The site on Rhodobium 7,8-dihydroneopterin aldolase poses a problem of mixed chemistry. A short helix sets glutamates and an arginine beside a leucine, while neighboring loops present small or greasy side chains among exposed backbone groups. A binder has to cover the nonpolar patches without leaving the polar groups unpartnered.

Target sequence: MADRIVLKNIVVHAFHGVHAEEARLGQRFEFDVACVTDTRDAGTSDDYSRALCYESLFRTVEDVATGSRYHLLEALAETVAARILERFETVSAVDITVRKPQAPIAGMFDFVAVEIFRERQ

Starting nanobody: QVQLQESGGGLVQAGGSLRLSCAASGNTFGIFYMGWYRQAPGKERELVAGIYLLGDAGYADSVKGRFTISRDNAKNTVYLQMNSLKPEDTAVYYCAVSALVPGHPYESEEYWGQGTQVTVSS

Predicted starting complex, target first:
């Protein structure tokens, strides 16, 4: 398996969804991000300037999640993936999970999620 | 096909507390959202607080920290605990629920209670 930088369970309050209540009240959304990137140079040099910045990665996800409203988790996931690949040249691929624990389904469950994998073209 | 029965309104002095209740009956299976709204004379109806089926809740800025919404899913009942009441909280308070439309996965129907008067005297 290739080297990865991982952020697990980024929590954002946002207004995604098709129902009017979701647009008014918002809800919790959760993101997992795994970026495929070579970590050898940063790791062998102990030089932070050669590493993928975790803070920048976190802010990128947060900015996408709060910057616009999407009806579909699929669209939100695609946008996050595209923005990460655009901003971080050293990332060759990204795994994105978006979880929606309060999805409007008449039943009991932990969450609904979309999981995608996208490679740099 | 959802009926809502509200209770708990009344007259209270500033700084006091009230607890509103709203019980839903009828075809309650698809209810995913319950909320409280209010309307003061000469003003538009506004959201006070809302809560999703699985417990996530939100509040209007004007009531945050003073009001708490909760629900009992076994009883199909939503509550609004109102503390530190101010004269500007005076309004008719309405219970509302939203239910999914069977066979129409992106549609919901809203049901409203008759309203209960809350009056906060200075």
């Amino acid at each position: 398996m290739a080297d990865r930088i991982v952020l697990k369970n980024i929590v954002v309050h946002a207004f995604h969804g098709v129902h009017a209540e979701e647009a008014r009240l918002g809800q919790r959304f959760e993101f997992d991000v795994a970026c495929v990137t070579d970590t050898r140079d940063a790791g062998t040099s102990d030089d932070y300037s050669r590493a993928l910045c975790y803070e920048s990665l976190f802010r990128t996800v947060e900015d996408v999640a709060t910057g616009s409203r999407y009806h579909l988790l699929e669209a939100l996931a695609e946008t996050v993936a595209a923005r990460i690949l655009e901003r971080f040249e050293t990332v060759s691929a990204v795994d994105i999970t978006v979880r929606k624990p309060q999805a409007p389904i008449a039943g009991m469950f932990d969450f609904v999620a979309v999981e995608i994998f996208r490679e740099r073209q | 096909q959802v009926q809502l029965q509200e209770s708990g309104g009344g007259l209270v002095q500033a700084g006091g507390s009230l607890r509103l209740s709203c019980a839903a009956s009828g075809n309650t299976f698809g209810i995913f959202y319950m909320g409280w709204y209010r309307q003061a004379p000469g003003k538009e109806r506004e959201l006070v607080a809302g809560i999703y089926l699985l417990g996530d809740a939100g509040y209007a800025d004007s009531v945050k920290g003073r009001f708490t919404i909760s629900r009992d899913n076994a009883k199909n009942t939503v509550y609004l605990q109102m503390n530190s009441l101010k004269p500007e909280d005076t309004a008719v308070y309405y219970c509302a629920v939203s239910a999914l439309v069977p066979g129409h996965p992106y549609e919901s129907e809203e049901y409203w209670g008759q309203g209960t008067q809350v009056t906060v005297s200075s």

Every structure and binding outcome here is computed, and none comes from a measurement. Numbering runs sequentially along each chain, not by an antibody scheme. Target residues are always called that, and all others belong to the binder. Each mutant is made from, and compared with, the best design so far, called the template.

At the start, CDR1 lies against target H19, E21, P104 and A106. CDR2 spans target L25, Q27, Q102, M108 and F109, while CDR3 reaches target V18, E21, P104 and I105. Framework Y37 hydrogen-bonds to target R24.

## Mutant 1: G58K and Y106F

All told, the G58K/Y106F mutant is predicted to bind much more weakly. In the template, G58 in CDR2 grazes target L25 and Y106 in CDR3 rests on target V18. The mutant cannot be placed reliably. Lysine may crowd a spot that suits glycine, but its effect is inseparable from losing the tyrosine hydroxyl.

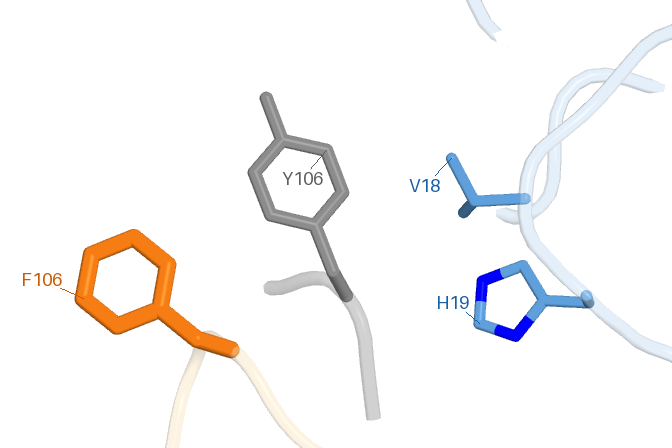
Y106F laid onto the earlier pose near target V18 and H19, with the old side chain gray, the new one orange and target residues blue. Only one of the repeated predictions is pictured each time, with dashes for its possible hydrogen bonds; the description keeps to bonds found in a majority of the models.

## Mutant 2: F32W and G50A

Here's what F32W with G50A does: it raises predicted affinity greatly. In CDR1, F32 covers target H19 and P104, and the larger tryptophan adds target E21 and E22. In CDR2, alanine's methyl packs against target L25, which glycine only brushed. Y33 also gains target L25, while F29 leaves target A106. Both mutations plausibly fill empty space, and both enter the template.

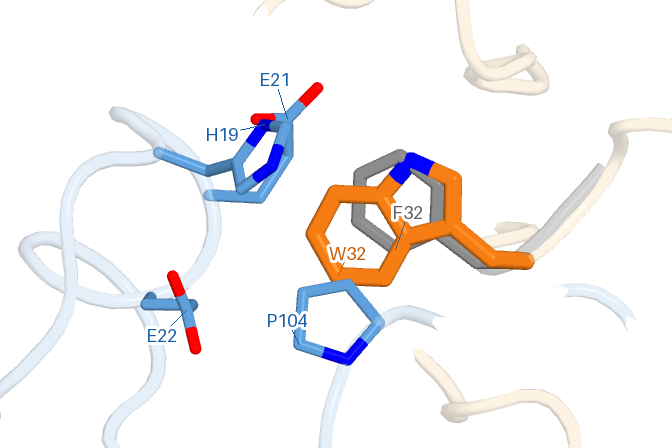
F32W with target H19, E21, E22 and P104.

## Mutant 3: W32F and L54K

With the template as the baseline, W32F with L54K lowers predicted affinity. The smaller ring gives up target E22. In CDR2, L54 lies on target M108 and F109, whereas lysine keeps the M108 packing and hydrogen-bonds to the backbone of target P101, F109 and D110. Those bonds may not repay the lost packing and the cost of drawing a charge out of water.

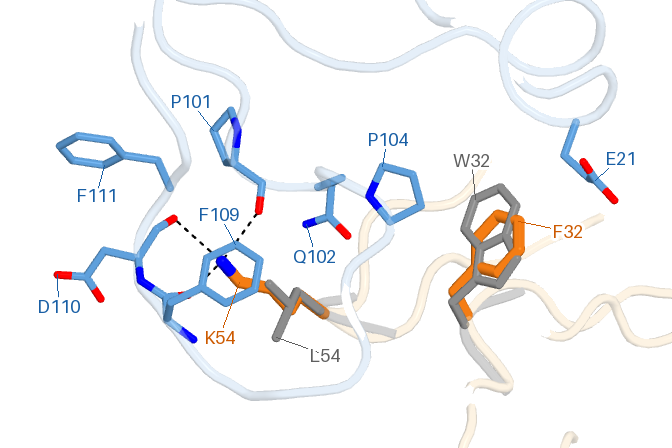
L54K and W32F with target E21, P101, Q102, P104, F109, D110 and F111.

## Mutant 4: G58S and S108T

The way I see it, G58S with S108T is a large predicted loss for binding. Template S108 in CDR3 hydrogen-bonds to target H19, and G58 sits at the edge of target L25. Threonine retains a hydroxyl and serine adds little bulk, yet no dependable pose emerges. Either position could be short of room.

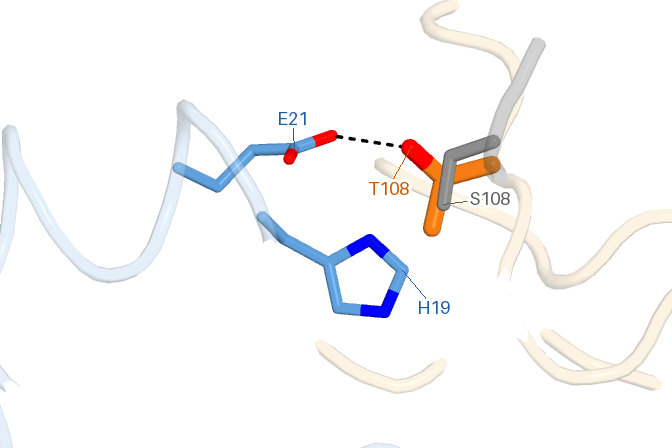
S108T with target H19 and E21.

## Mutant 5: G30W and W32F

G30W with W32F appears detrimental to predicted binding. In CDR1, W30 packs on target A106, which glycine scarcely reached, but F32 again loses target E22. L53 leaves target A106, and S108 switches its hydrogen bond from target H19 to E21. Both mutants that restore F32 fall behind, which suggests that tryptophan is more useful there.

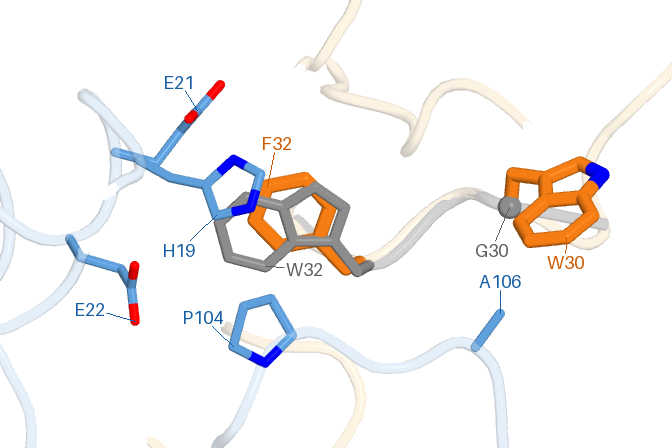
W32F and G30W with target H19, E21, E22, P104 and A106.

## Mutant 6: G30I and S108Q

Annotation for G30I with S108Q: strongly affinity-reducing in the prediction. Branched isoleucine replaces the glycine near target A106, and a longer amide replaces the serine bonded to target H19. The placement is too uncertain to read contacts from. Lost loop flexibility and a mismatch in hydrogen-bond reach are both possible causes.

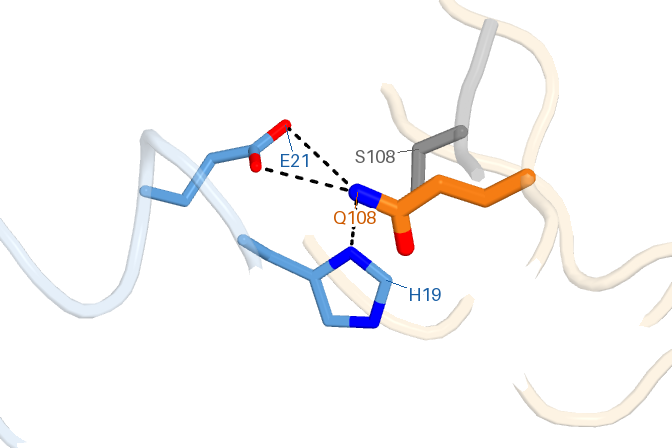
S108Q with target H19 and E21.

## Mutant 7: Y106E and E107D

All told, the Y106E/E107D mutant is expected to bind about as well as the template, which stays. Glutamate only skims target V18, where tyrosine packed, and position 107 remains marginal to target H19. Framework L47 also loses target R24. The ring on target V18 seems dispensable, at least in this pairing.

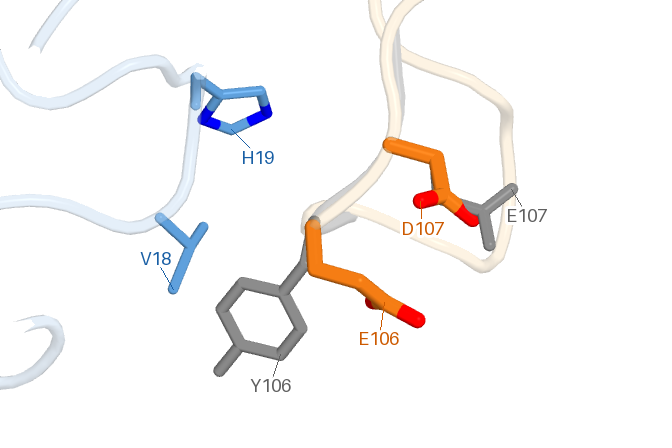
Y106E and E107D with target V18 and H19.

## Mutant 8: L53Y

Here's what L53Y does: it raises predicted affinity. Leucine in CDR2 touches target A106, and tyrosine extends over target G107 as well. A flat ring plausibly suits this stretch, where tiny side chains leave the backbone accessible. The gain comes even though L47 loses target R24 and L100 loosens from target P104 and I105. This mutation stands alone, so it earns the credit, and it joins the template.

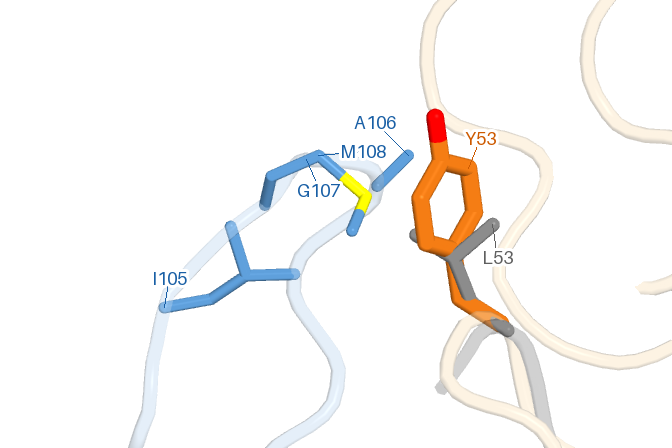
L53Y with target I105, A106, G107 and M108.

## Mutant 9: I31R and Y53I

With the template as the baseline, I31R with Y53I sharply lowers predicted affinity. The pair removes the ring from target A106 and G107 and puts a charge in CDR1, where I31 only bordered target A106. Either could suit this nonpolar loop poorly, but there is no trustworthy pose to check.

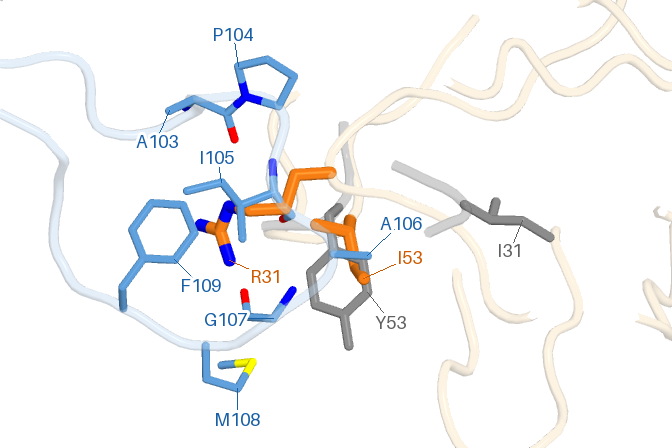
I31R and Y53I laid onto the earlier pose, with the target loop from A103 to F109.

## Mutant 10: L54F and Y106L

The way I see it, L54F with Y106L is a major loss for modelled binding. Template L54 fits against target M108 and F109, and Y106 against target V18. The mutant has no convincing pose. Since position 106 has already tolerated losing its ring, I suspect the rigid phenylalanine at 54, though leucine at 106 is not cleared.

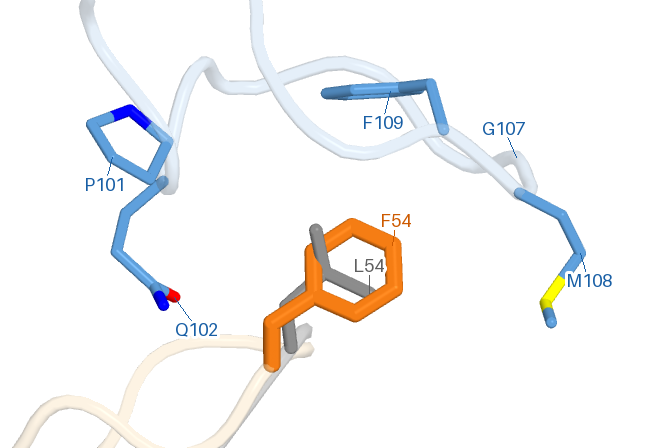
L54F with target P101, Q102, G107, M108 and F109.

## Mutant 11: L54Y and P105S

L54Y with P105S appears highly detrimental to predicted binding. Tyrosine keeps leucine's packing on target M108 and F109, adds target G107, and hydrogen-bonds to the backbone along that stretch. Position 105 in CDR3 barely meets target H19 as either residue. These contacts do not explain the drop. The ring may fit with strain, or CDR3 may miss proline's stiffness.

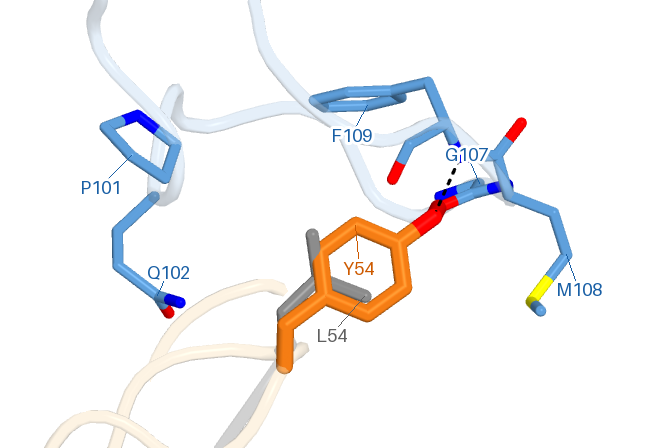
L54Y with target P101, Q102, G107, M108 and F109.

## Mutant 12: Y53L and L54K

Annotation for Y53L with L54K: predicted to be affinity-reducing. L53 only grazes target A106 and G107, where tyrosine packed. K54 again bonds to the backbone of target P101, F109 and D110, this time losing the packing on target M108. Reversing L53Y could account for the decline by itself, and lysine's polar contacts do not make up for it.

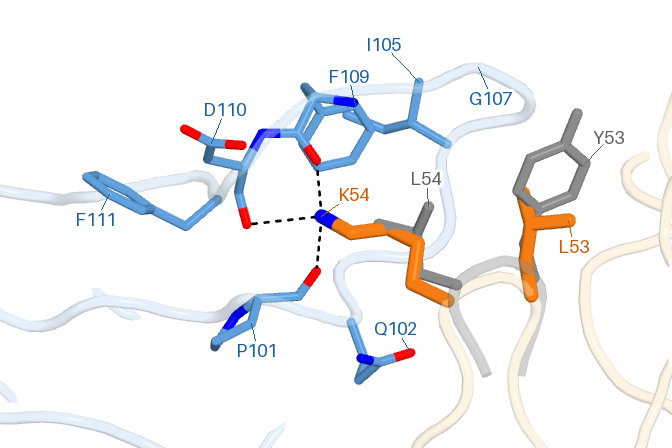
L54K and Y53L with target P101, Q102, I105, G107, F109, D110 and F111.

## Mutant 13: A50L and Y106R

All told, the A50L/Y106R mutant is predicted to bind far more weakly, and its position on the target is unresolved. A50 already meets target L25, so leucine may overfill that space. Arginine also replaces the ring on target V18 with a positive charge, so the cause remains open.

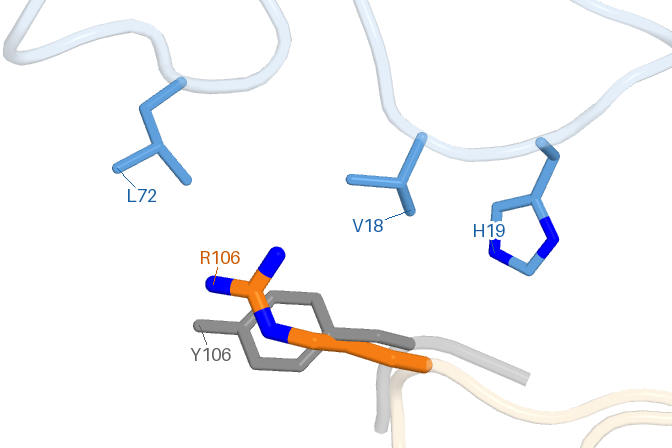
Y106R with target V18, H19 and L72.

## Mutant 14: Y52F and E107T

Here's what Y52F with E107T does: it lowers predicted affinity. Y52 in CDR2 hydrogen-bonds to the backbone of target G26. Phenylalanine keeps the packing on target L25, Q27 and Q102 but loses G26 and the bond. Position 107 stays peripheral to target H19, so an unpartnered backbone group is the likelier cost.

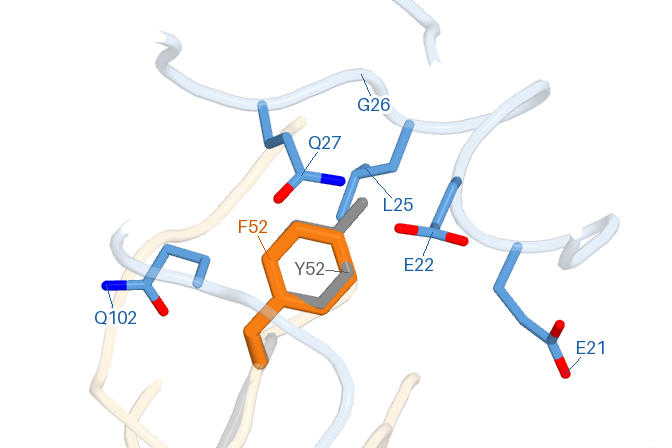
Y52F with target E21, E22, L25, G26, Q27 and Q102.

## Mutant 15: Y52F and L100H

With the template as the baseline, Y52F with L100H reduces expected affinity. In CDR3, histidine packs on target P104 and hydrogen-bonds to its backbone, where leucine had only a glancing contact. F52 again leaves target G26 without its bond. The shared decline with the previous mutant points to that bond, and leaves histidine's own value unknown.

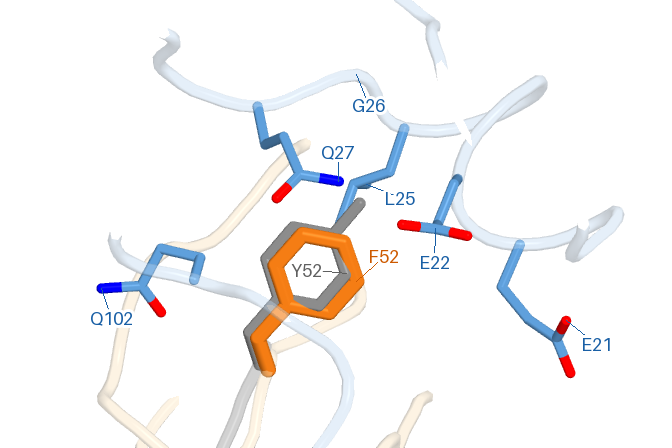
Y52F with target E21, E22, L25, G26, Q27 and Q102.

## Mutant 16: A50G and Y53I

The way I see it, A50G with Y53I is a heavy predicted loss for binding. Glycine gives up the packing on target L25, and isoleucine holds target A106 but not G107. W32 also slips off target E22. Thinner coverage of both the helix and the loop probably explains the result, and L100 regaining target I105 does not rescue it.

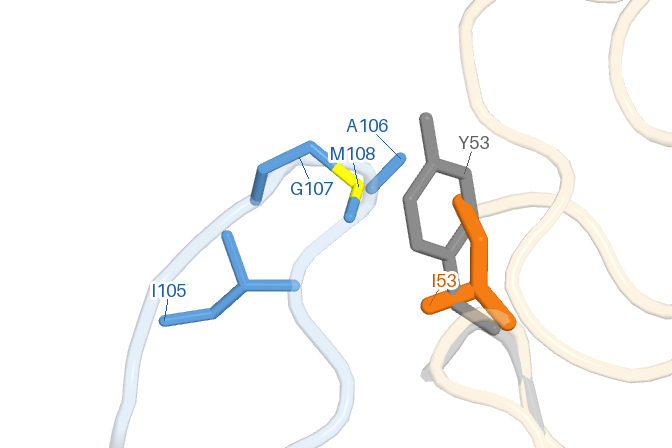
Y53I with target I105, A106, G107 and M108.

## Mutant 17: Y106P and S108I

Y106P with S108I appears severely detrimental to computed binding, and yields no credible pose. Proline removes the ring from target V18 and constrains the CDR3 backbone. Isoleucine cannot make serine's hydrogen bond to target H19. Every replacement of S108 has accompanied a large drop, though always alongside another mutation.

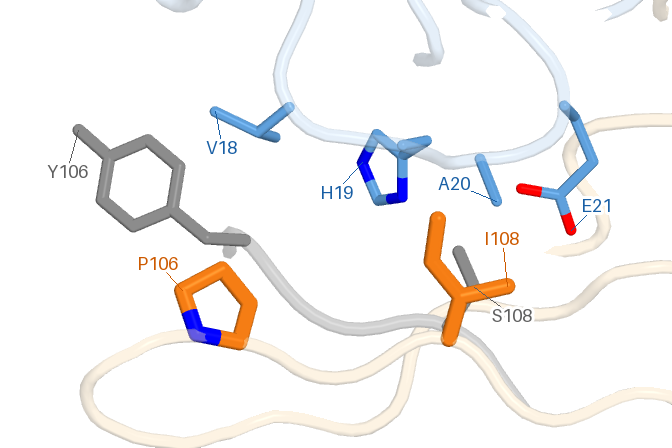
S108I and Y106P laid onto the earlier pose, with target V18, H19, A20 and E21.

## Mutant 18: Y52F and D56N

Annotation for Y52F with D56N: predicted to be affinity-enhancing. F52 gives up target G26 and Q102, keeps L25 and Q27, and gains E22. In CDR2, D56 packed on target Q102. Asparagine keeps that contact, adds target Q27 and a backbone bond to Q102, and takes over the hydrogen bond to the target G26 backbone. Its amide can donate to a carbonyl as aspartate cannot, which may be why losing the tyrosine hydroxyl is now affordable. Y33 also gains a hydrogen bond to target R24. Both mutations are kept.

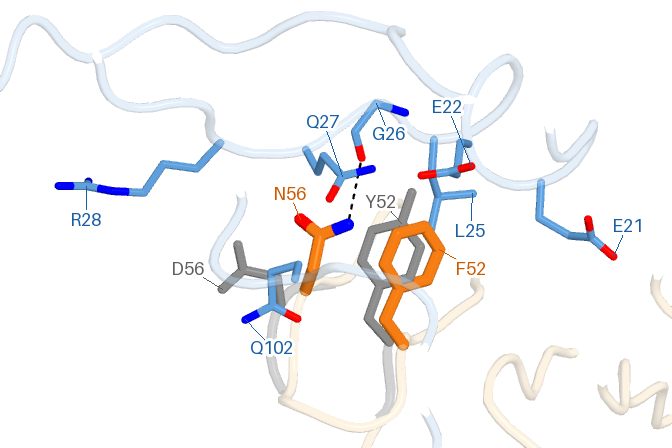
Y52F and D56N with target E21, E22, L25, G26, Q27, R28 and Q102.

## What the site asks of a binder

The best design overall carries F32W, G50A, Y52F, L53Y and D56N. It has a confidently modelled interface and is predicted to bind far better than the starting nanobody.

Final sequence: QVQLQESGGGLVQAGGSLRLSCAASGNTFGIWYMGWYRQAPGKERELVAAIFYLGNAGYADSVKGRFTISRDNAKNTVYLQMNSLKPEDTAVYYCAVSALVPGHPYESEEYWGQGTQVTVSS

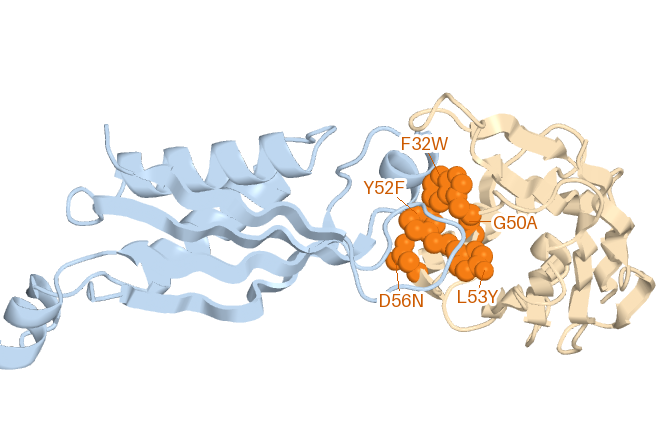
The whole final complex, with the target pale blue, the binder pale orange and the side chains that differ from the start as orange spheres.

The predictions favor an interface carried mainly by CDR1 and CDR2. They favor tryptophan at 32 across target H19, E21 and P104, a small alanine at 50 against target L25, and a ring at 52 over target L25 and Q27. Tyrosine at 53 suits target A106 and G107, and leucine remains the best-supported choice at 54 for target M108 and F109. The target G26 backbone appears to want a hydrogen-bond partner, either Y52 or N56. Y33 and Y37 meet target R24 and S98 meets target E21, although these positions are never varied.

The predictions argue against shrinking 32 or 53, putting lysine or a ring at 54, enlarging G30, G58 or S108, and removing the Y52 hydroxyl without a substitute. Most of these cautions rest on paired mutations and are provisional. Added hydrogen bonds do not by themselves bring a predicted gain, and the favored designs combine close packing with a partner for the exposed backbone.